The target was 2-C-methyl-D-erythritol 4-phosphate cytidylyltransferase from Chlamydiia, an enzyme of the non-mevalonate route to isoprenoids. The site combined a helix face with neighboring strand and loop residues, placing hydrophobic side chains among polar and charged ones.

Target sequence: MKIISLILLAGGKGTRMGSEIPKVFLSLKKRAIILHSFELFSSMKEIDEIVVVCPKSYHSYFPSGTRFANPGKERQDSVENGFKKTTGDIILIHDGARPFITKEDVLKLLHEGIPTGAATLGSPIKNTIKQVDQNSLVEKTLDRSLLYEMYTPQLLKRELLEKGLAAAKEQKLTDDVALAELIGHPVKIVTGSSHNIKITHPIDLKLAEIL

The binder was a 126-residue nanobody, which began as: QVQLQESGGGLVQAGGSLRLSCAASGSISGFWIAGWYRQAPGKEREFVAGIFWGGSTDYADSVKGRFTISRDNAKNTVYLQMNSLKPEDTAVYYCAVIQDFRVGLDFSDEEDYDYWGQGTQVTVSS

The two are predicted to dock like this:
């Protein structure tokens, strides 16, 4: 009944990784980082289409027949470019730098997220978090039982993503479900595995090799 | 048109090893999915192992831990390393490929495969 589209983001070049190419094309366990999640989503019967947002010069990393969109200036421009290539009623947006997403977590996100129209994977904060002033003095300890870190995929109904992108214009948002927040729509957190890390720095890649 | 040629089959004693190869030739720029199937006399053909373009794999429960599928995309070749062979592994082994990317496919759906090899006999004696 519902058509589910994935937007898979390659992201920008891997400056924090010391790389001139997008970090998702660096090798992890003898494969490009992005191919780990690309193949996981491609193997799921629940996913009806995939659009990869990456520069044309890297299209050869993907099998023949893959659908692409050009990256934009900011994350949300890349999301918009990918979105324009989708036909689904439900849009999933995933960071290509998160190779360890599992089918179980994607299914959980779909089950819990589709009824609400806007949802994201996340996990409870493990460390104590302090709010500080401009002098690095502690103002208070935050209640971490109410704090989650956000992962991907993130889920938005087509209508909400469309309205959110229109409302955001030139604003720089920190994640994709913030588009729903911008237009006043509630966002559901779906707890997933904390192993769904984002490869951001060289140490992350070393740790990922043992996961 | 793509042609698949298996090699590496033969007779081996139980506990032994064999390495099968499947070389693709013809008009091919690569394949999205490659798989190995096998058919013992009087039985239906069954999935053994599969591998995606980027290297993700899956195996039938009966061969997990003993068989390893791999691919060399530069040579358009797929391999099956078979260790700790048992008499029940005796079968004709077929390779198969799906050339172009499509979502929602899995390794065990025979009807989705575009091309099949002719098969190579593996016989494991006790």
């Amino acid at each position: 009944m519902k058509i589910i589209s994935l937007i898979l983001l390659a992201g920008g070049k891997g400056t924090r990784m010391g790389s001139e190419i997008p970090k998702v094309f660096l090798s992890l366990k003898k494969r490009a980082i992005i191919l780990h999640s690309f193949e996981l989503f491609s193997s799921m019967k629940e996913i009806d289409e995939i659009v990869v947002v990456c520069p044309k010069s890297y299209h050869s990393y993907f099998p023949s027949g893959t659908r692409f969109a050009n990256p934009g200036k900011e994350r949300q421009d890349s999301v918009e470019n990918g979105f324009k290539k989708t036909t689904g009623d439900i849009i999933l947006i995933h960071d290509g730098a998160r190779p360890f997403i599992t089918k179980e977590d994607v299914l959980k996100l779909l089950h819990e997220g589709i009824p609400t129209g806007a949802a994201t994977l996340g996990s409870p904060i493990k460390n104590t978090i302090k709010q500080v002033d401009q002098n690095s003095l502690v103002e208070k300890t935050l209640d971490r039982s109410l704090l989650y870190e956000m992962y991907t995929p993130q889920l938005l109904k087509r209508e909400l993503l469309e309205k959110g992108l229109a409302a955001a214009k030139e604003q720089k948002l920190t994640d994709d479900v913030a588009l729903a927040e911008l237009i006043g729509h509630p966002v559901k957190i779906v707890t997933g595995s904390s192993h769904n890390i984002k490869i951001t720095h060289p140490i992350d890649l070393k740790l990922a090799e043992i996961l | 048109q793509v042609q698949l040629q298996e090699s590496g089959g033969g007779l081996v004693q139980a506990g032994g090893s064999l390495r099968l190869s499947c070389a693709a030739s013809g008009s091919i720029s690569g394949f999205w999915i490659a798989g190995w199937y096998r058919q013992a006399p009087g039985k239906e053909r069954e999935f053994v192992a599969g591998i995606f373009w980027g290297g993700s794999t899956d195996y039938a429960d009966s061969v997990k831990g003993r068989f390893t599928i791999s691919r060399d995309n530069a040579k358009n070749t797929v391999y099956l390393q078979m260790n700790s062979l048992k008499p029940e592994d005796t079968a004709v082994y077929y390779c198969a490929v799906i050339q172009d990317f499509r979502v929602g496919l899995d390794f065990s759906d025979e009807e989705d495969y575009d091309y099949w090899g002719q098969g190579t006999q593996v016989t494991v004696s006790s």

Residues were numbered sequentially along each chain, not by an antibody convention. All structures and binding effects described here came from calculation, and only experiments could confirm them.

In the starting model, Trp32 of the binder's CDR1 lay against target residues Phe38, Glu39, Ser42 and Pro63. CDR2 gathered around target Glu39, with Phe52 resting on it and Gly54 and Ser56 forming hydrogen bonds to it, while Trp53 reached target Tyr61 and Pro63. From CDR3, Phe101 and Val103 supplied nonpolar contacts, and the backbones of Phe101 and Gly104 hydrogen-bonded to those of target Ser64 and Ser42, respectively. Each mutant was made from the best design so far, the incumbent, and compared with it.

## Mutant 1: Phe52Tyr

Phe52Tyr, in CDR2, was computed to be favorable and was carried forward. Tyrosine rested on target Glu39 and Ser43 just as phenylalanine had, and the binder's neighboring Trp53 gained a contact with target Leu35. The substitution preserved the ring and added a hydroxyl, which may have suited these polar neighbors, although no new hydrogen bond appeared.

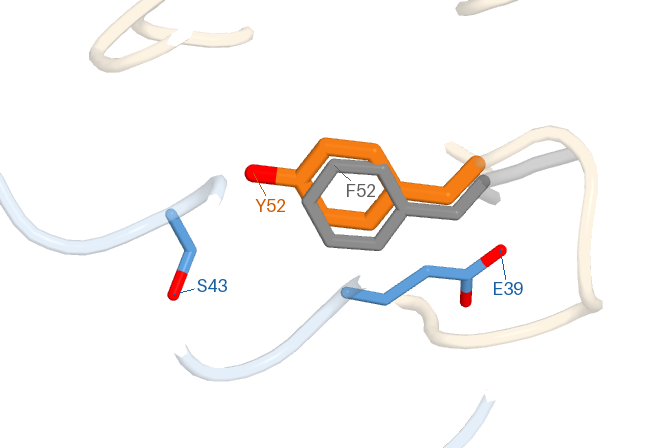
Phe52Tyr, with the old side chain in gray, the new one in orange and target residues Glu39 and Ser43 in blue. Each close-up shows one of several predicted models, with close polar atoms joined by dashes; the text counts only contacts that most of the models share.

## Mutant 2: Trp32Phe

Trp32Phe, in CDR1, was strongly disfavored by the calculation. Tryptophan had spanned target Phe38, Glu39, Ser42 and Pro63, whereas the mutant could not be placed reliably on the target. A single ring was probably too small to bridge helix and loop as the indole had. Trp32 stayed.

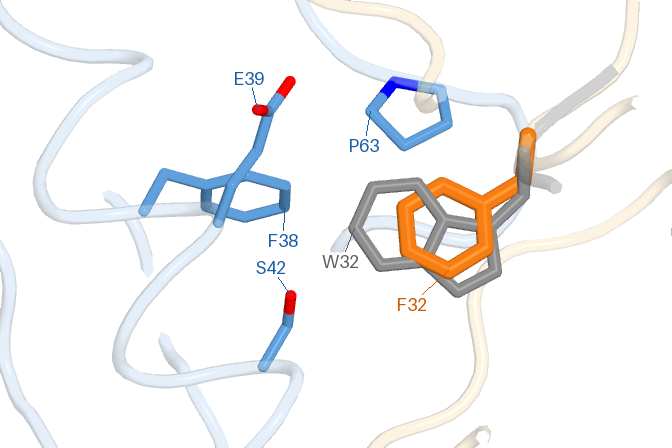
Trp32Phe beside target Phe38, Glu39, Ser42 and Pro63.

## Mutant 3: Tyr52Asp

The CDR2 substitution Tyr52Asp was computed to be highly unfavorable, and tyrosine was kept. No dependable model of the complex emerged. Aspartate removed the ring that had covered target Glu39 and Ser43 and would have put a negative charge near the glutamate, so both lost packing and repulsion were plausible causes.

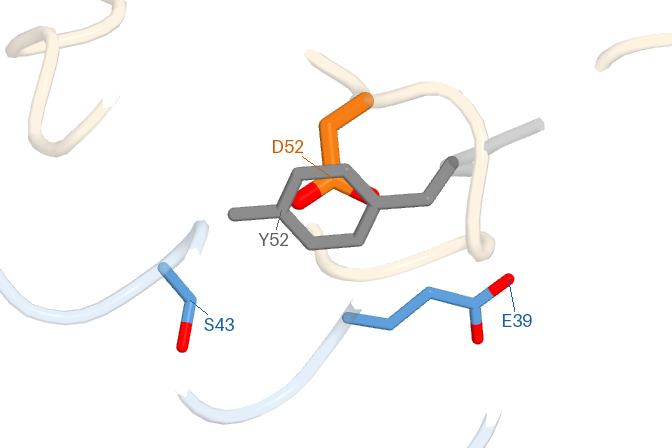
Tyr52Asp with target Glu39 and Ser43.

## Mutant 4: Ser29Phe

With Ser29Phe in CDR1, the design was heavily disfavored by the calculation, and the incumbent stood. Serine had only grazed target Ser64, yet its replacement left the binding geometry uncertain. That faint contact did not explain so large an effect; perhaps the loop could not accommodate a bulky ring.

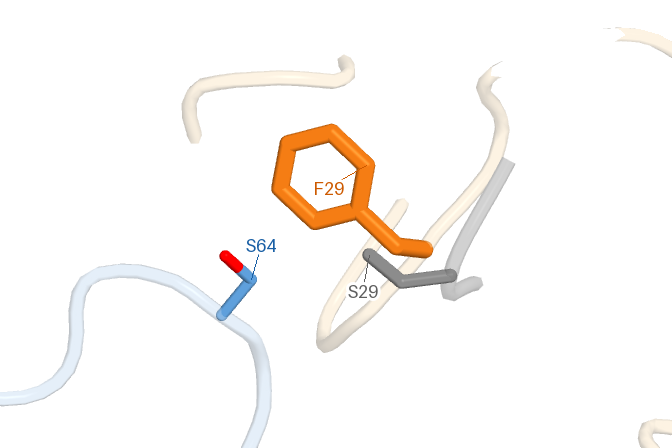
Ser29Phe near target Ser64, with the mutant laid onto the earlier design's pose.

## Mutant 5: Gly55Ser

Gly55Ser, in CDR2, was computed to be unfavorable and was dropped. Both residues merely brushed target Arg31 and Glu39, but the binder's adjacent Ser56 lost its packing against Glu39. Since glycine permits backbone angles that strain other residues, adding a side chain may have shifted the loop.

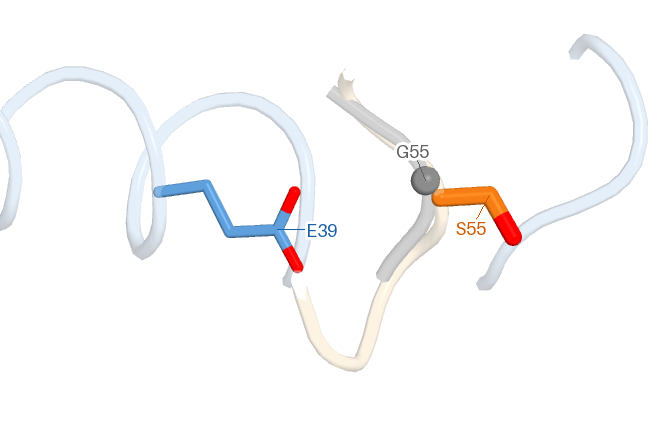
Gly55Ser next to target Glu39.

## Mutant 6: Ser29Asn and Gly55Ile

Together, Ser29Asn in CDR1 and Gly55Ile in CDR2 were strongly disfavored by the calculation, and neither was retained. The original residues had sat at the fringe of the interface, Ser29 by target Ser64 and Gly55 by target Arg31 and Glu39. The mutant had no trustworthy placement. A branched residue may have strained CDR2, consistent with Gly55Ser, but the two effects could not be separated.

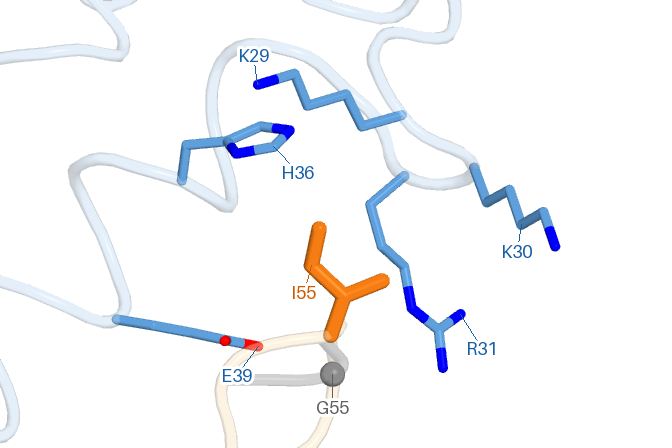
Gly55Ile among target Lys29, Lys30, Arg31, His36 and Glu39.

## Mutant 7: Ser56Arg and Leu105Phe

The pairing of Ser56Arg in CDR2 with Leu105Phe in CDR3 was favored by the calculation and became the incumbent. Arginine gave up serine's side-chain hydrogen bond to target Glu39, kept the backbone bond and the packing there, and extended to target Leu40. Its long side chain offered more contact surface and a charge complementary to Glu39, possibly offsetting its closeness to the target's positive Lys103.

Leu105 had skimmed target Ser42, and Phe105 lightly touched both Ser42 and Ser43. Although the contacts changed more at position 56, neither substitution could be credited alone.

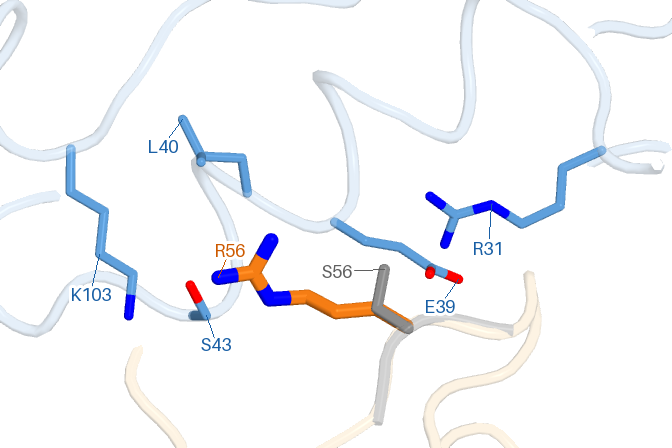
Ser56Arg with target Arg31, Glu39, Leu40, Ser43 and Lys103.

## Mutant 8: Trp32His and Gly104Asn

Trp32His in CDR1, combined with Gly104Asn in CDR3, was computed to be very unfavorable, so both were discarded. Histidine held on to target Pro63 but lost Phe38, Glu39 and Ser42. Asparagine preserved glycine's backbone hydrogen bond with target Ser42, leaned on Lys45, and added hydrogen bonds to the Lys45 backbone and to Asp48. These new polar contacts apparently could not make up for the missing indole, though asparagine may have carried a cost of its own.

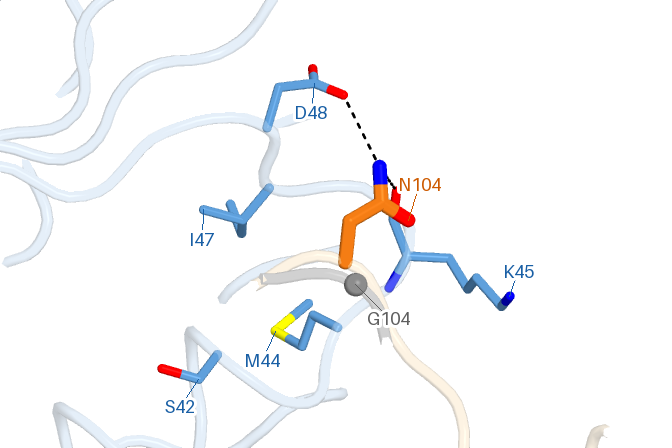
Gly104Asn alongside target Ser42, Met44, Lys45, Ile47 and Asp48.

## Mutant 9: Trp32Phe

Trp32Phe, now made in the presence of Arg56 and Phe105, was again sharply disfavored by the calculation and rejected. Tryptophan's contacts with target Phe38, Glu39, Ser42 and Pro63 gave way to an ill-defined complex. The changes in the other loops had evidently not relieved the dependence on the larger ring system.

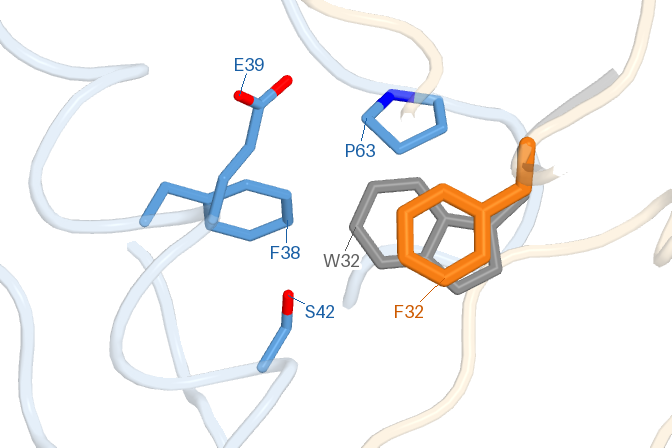
Trp32Phe and the surrounding target residues Phe38, Glu39, Ser42 and Pro63.

## Mutant 10: Phe107Leu

Phe107Leu, in CDR3, was computed to be highly favorable and joined the incumbent. Neither side chain made a persistent contact with the target, although the binder's Val103 gained packing against target Ser42. Direct contacts therefore did not account for the size of the effect. The smaller residue may have let CDR3 settle differently against the site.

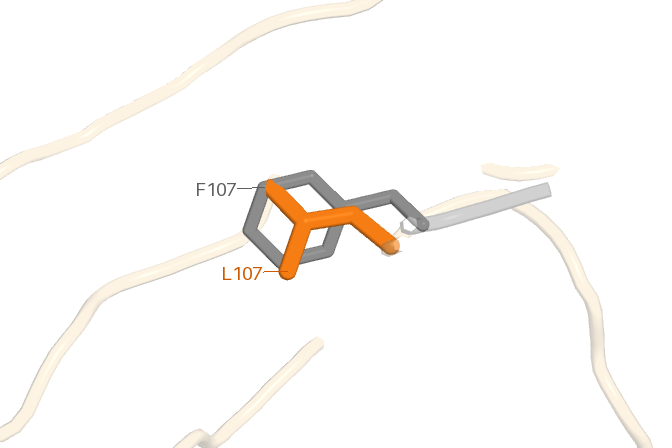
Phe107Leu, with no target residue near enough to be drawn.

## Mutant 11: Tyr52Asp and Trp53His

The adjacent CDR2 substitutions Tyr52Asp and Trp53His were heavily disfavored by the calculation, leaving the incumbent unchanged. Tyr52 had covered target Glu39 and Ser43, while Trp53 had lain against target Leu35, Phe62 and Pro63 and hydrogen-bonded to the Tyr61 backbone. No credible bound arrangement remained. Because Tyr52Asp had already been very costly alone, the histidine's share was unknown.

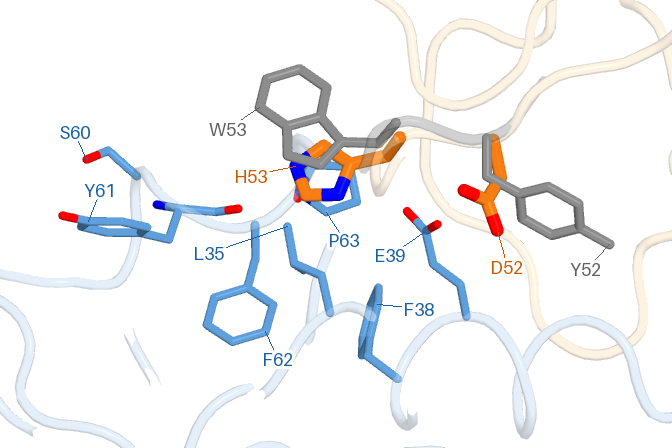
Tyr52Asp and Trp53His laid onto the earlier design's pose, with target Leu35, Phe38, Glu39, Ser60, Tyr61, Phe62 and Pro63.

## Mutant 12: Arg56Tyr and Phe105Tyr

Introducing Arg56Tyr in CDR2 and Phe105Tyr in CDR3 was computed to be strongly unfavorable, and neither was adopted. Arg56 had engaged target Glu39, Leu40 and Ser43, whereas Phe105 had scarcely reached target Ser42. The mutant's position on the target was unresolved. A rigid, neutral ring may have been a poor replacement for flexible, positive arginine beside Glu39, but the added hydroxyl at position 105 could also have contributed.

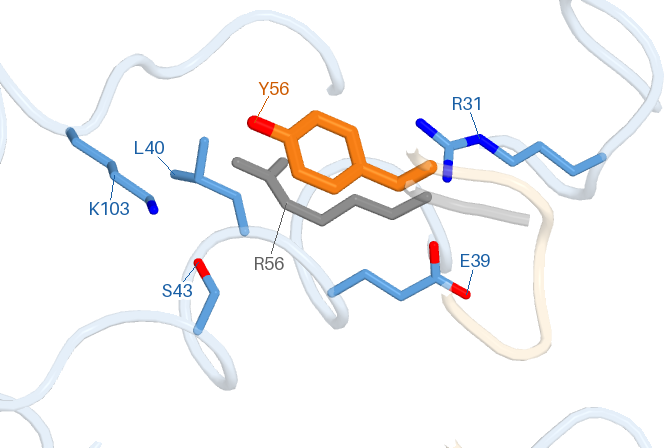
Arg56Tyr near target Arg31, Glu39, Leu40, Ser43 and Lys103.

## Mutant 13: Tyr52His

Tyr52His was disfavored by the calculation by a wide margin and was set aside. Histidine still met target Glu39 but no longer Ser43. The binder's Trp32 also lost its contacts with target Glu39 and Ser42, and Trp53 lost its hydrogen bond to the target Tyr61 backbone.

CDR3 made gains: Val103 reached target Ile47, Gly104 formed a backbone hydrogen bond with target Ser42, and Phe105 settled against that serine. The pattern suggested that the smaller ring shifted contact toward CDR3 at the expense of the tryptophans.

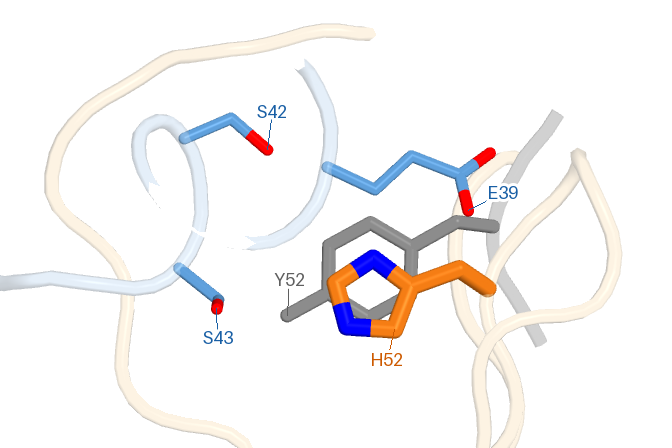
Tyr52His beside target Glu39, Ser42 and Ser43.

## Mutant 14: Tyr52Leu

For Tyr52Leu, the computed effect was very unfavorable, so the incumbent remained. Leucine kept the contact with target Glu39 and lost Ser43. Elsewhere in the binder, Gly55 gained a backbone hydrogen bond to target Glu39 and Phe105 pressed against target Ser42 and Ser43, while Val103 came away from Ser42. Hydrophobicity alone seemed insufficient at position 52 without the reach of a flat, six-membered ring.

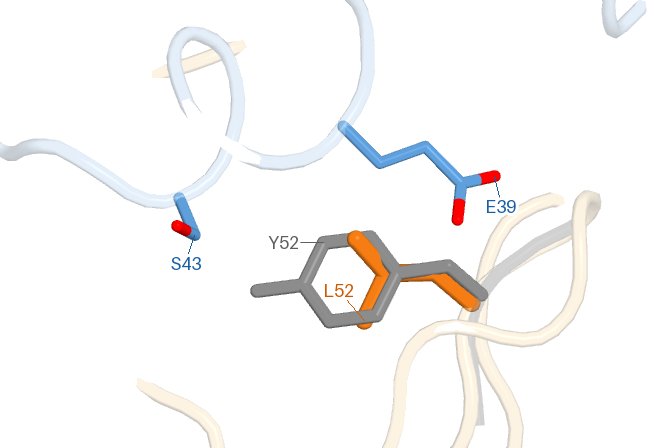
Tyr52Leu alongside target Glu39 and Ser43.

## Mutant 15: Tyr52Lys

Tyr52Lys was strongly disfavored by the calculation and was not kept. Where tyrosine had rested on target Glu39 and Ser43, lysine yielded no reliable complex. A positive charge could in principle have paired with the glutamate, so the result suggested that shape mattered more here than complementary charge.

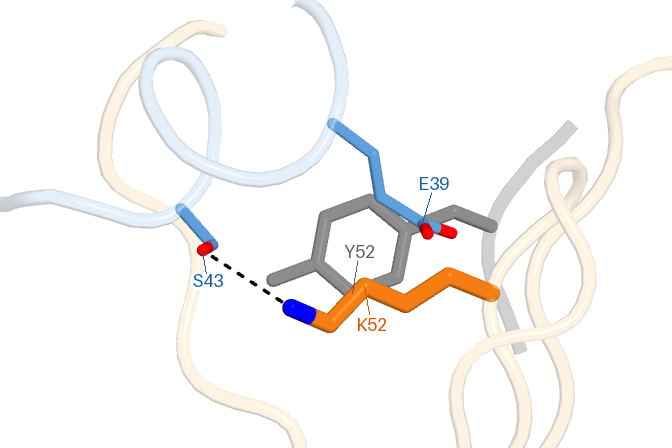
Tyr52Lys next to target Glu39 and Ser43.

## The resulting design

The best design overall was mutant 10, carrying Phe52Tyr, Ser56Arg, Leu105Phe and Phe107Leu. The calculation favored it greatly over the start, and its interface was predicted with confidence.

Final sequence: QVQLQESGGGLVQAGGSLRLSCAASGSISGFWIAGWYRQAPGKEREFVAGIYWGGRTDYADSVKGRFTISRDNAKNTVYLQMNSLKPEDTAVYYCAVIQDFRVGFDLSDEEDYDYWGQGTQVTVSS

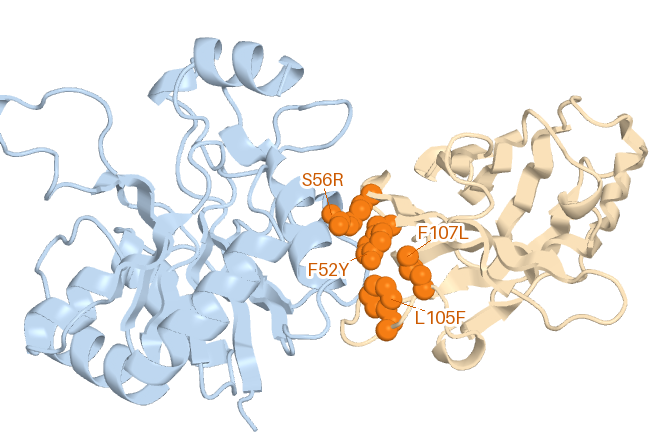
The whole final complex, with the target in pale blue, the binder in pale orange and the side chains that differ from the start as orange spheres.

## What the predictions favored

The predictions favored a binder with an aromatic core: tryptophan at position 32, bridging the target's helix and Pro63, and a six-membered aromatic ring at 52, preferably tyrosine, over target Glu39 and Ser43. The binder's Trp53 covered target Leu35, Phe62 and Pro63, while Phe101 lay against target Phe38, Ile50 and the Pro63 loop. Val103 added packing, and Gly54 and Asp100 supplied hydrogen bonds, though none of these five positions was varied alone.

Around that core, the calculation preferred glycine at 55, arginine at 56 together with phenylalanine at 105, and leucine at 107, away from direct contact. It argued against smaller rings at 32, a bulky ring at 29, the tyrosine pair at 56 and 105, and aspartate, lysine, histidine or leucine at 52. Extra contacts elsewhere did not rescue predicted binding when the aromatic packing at 32 or 52 was reduced.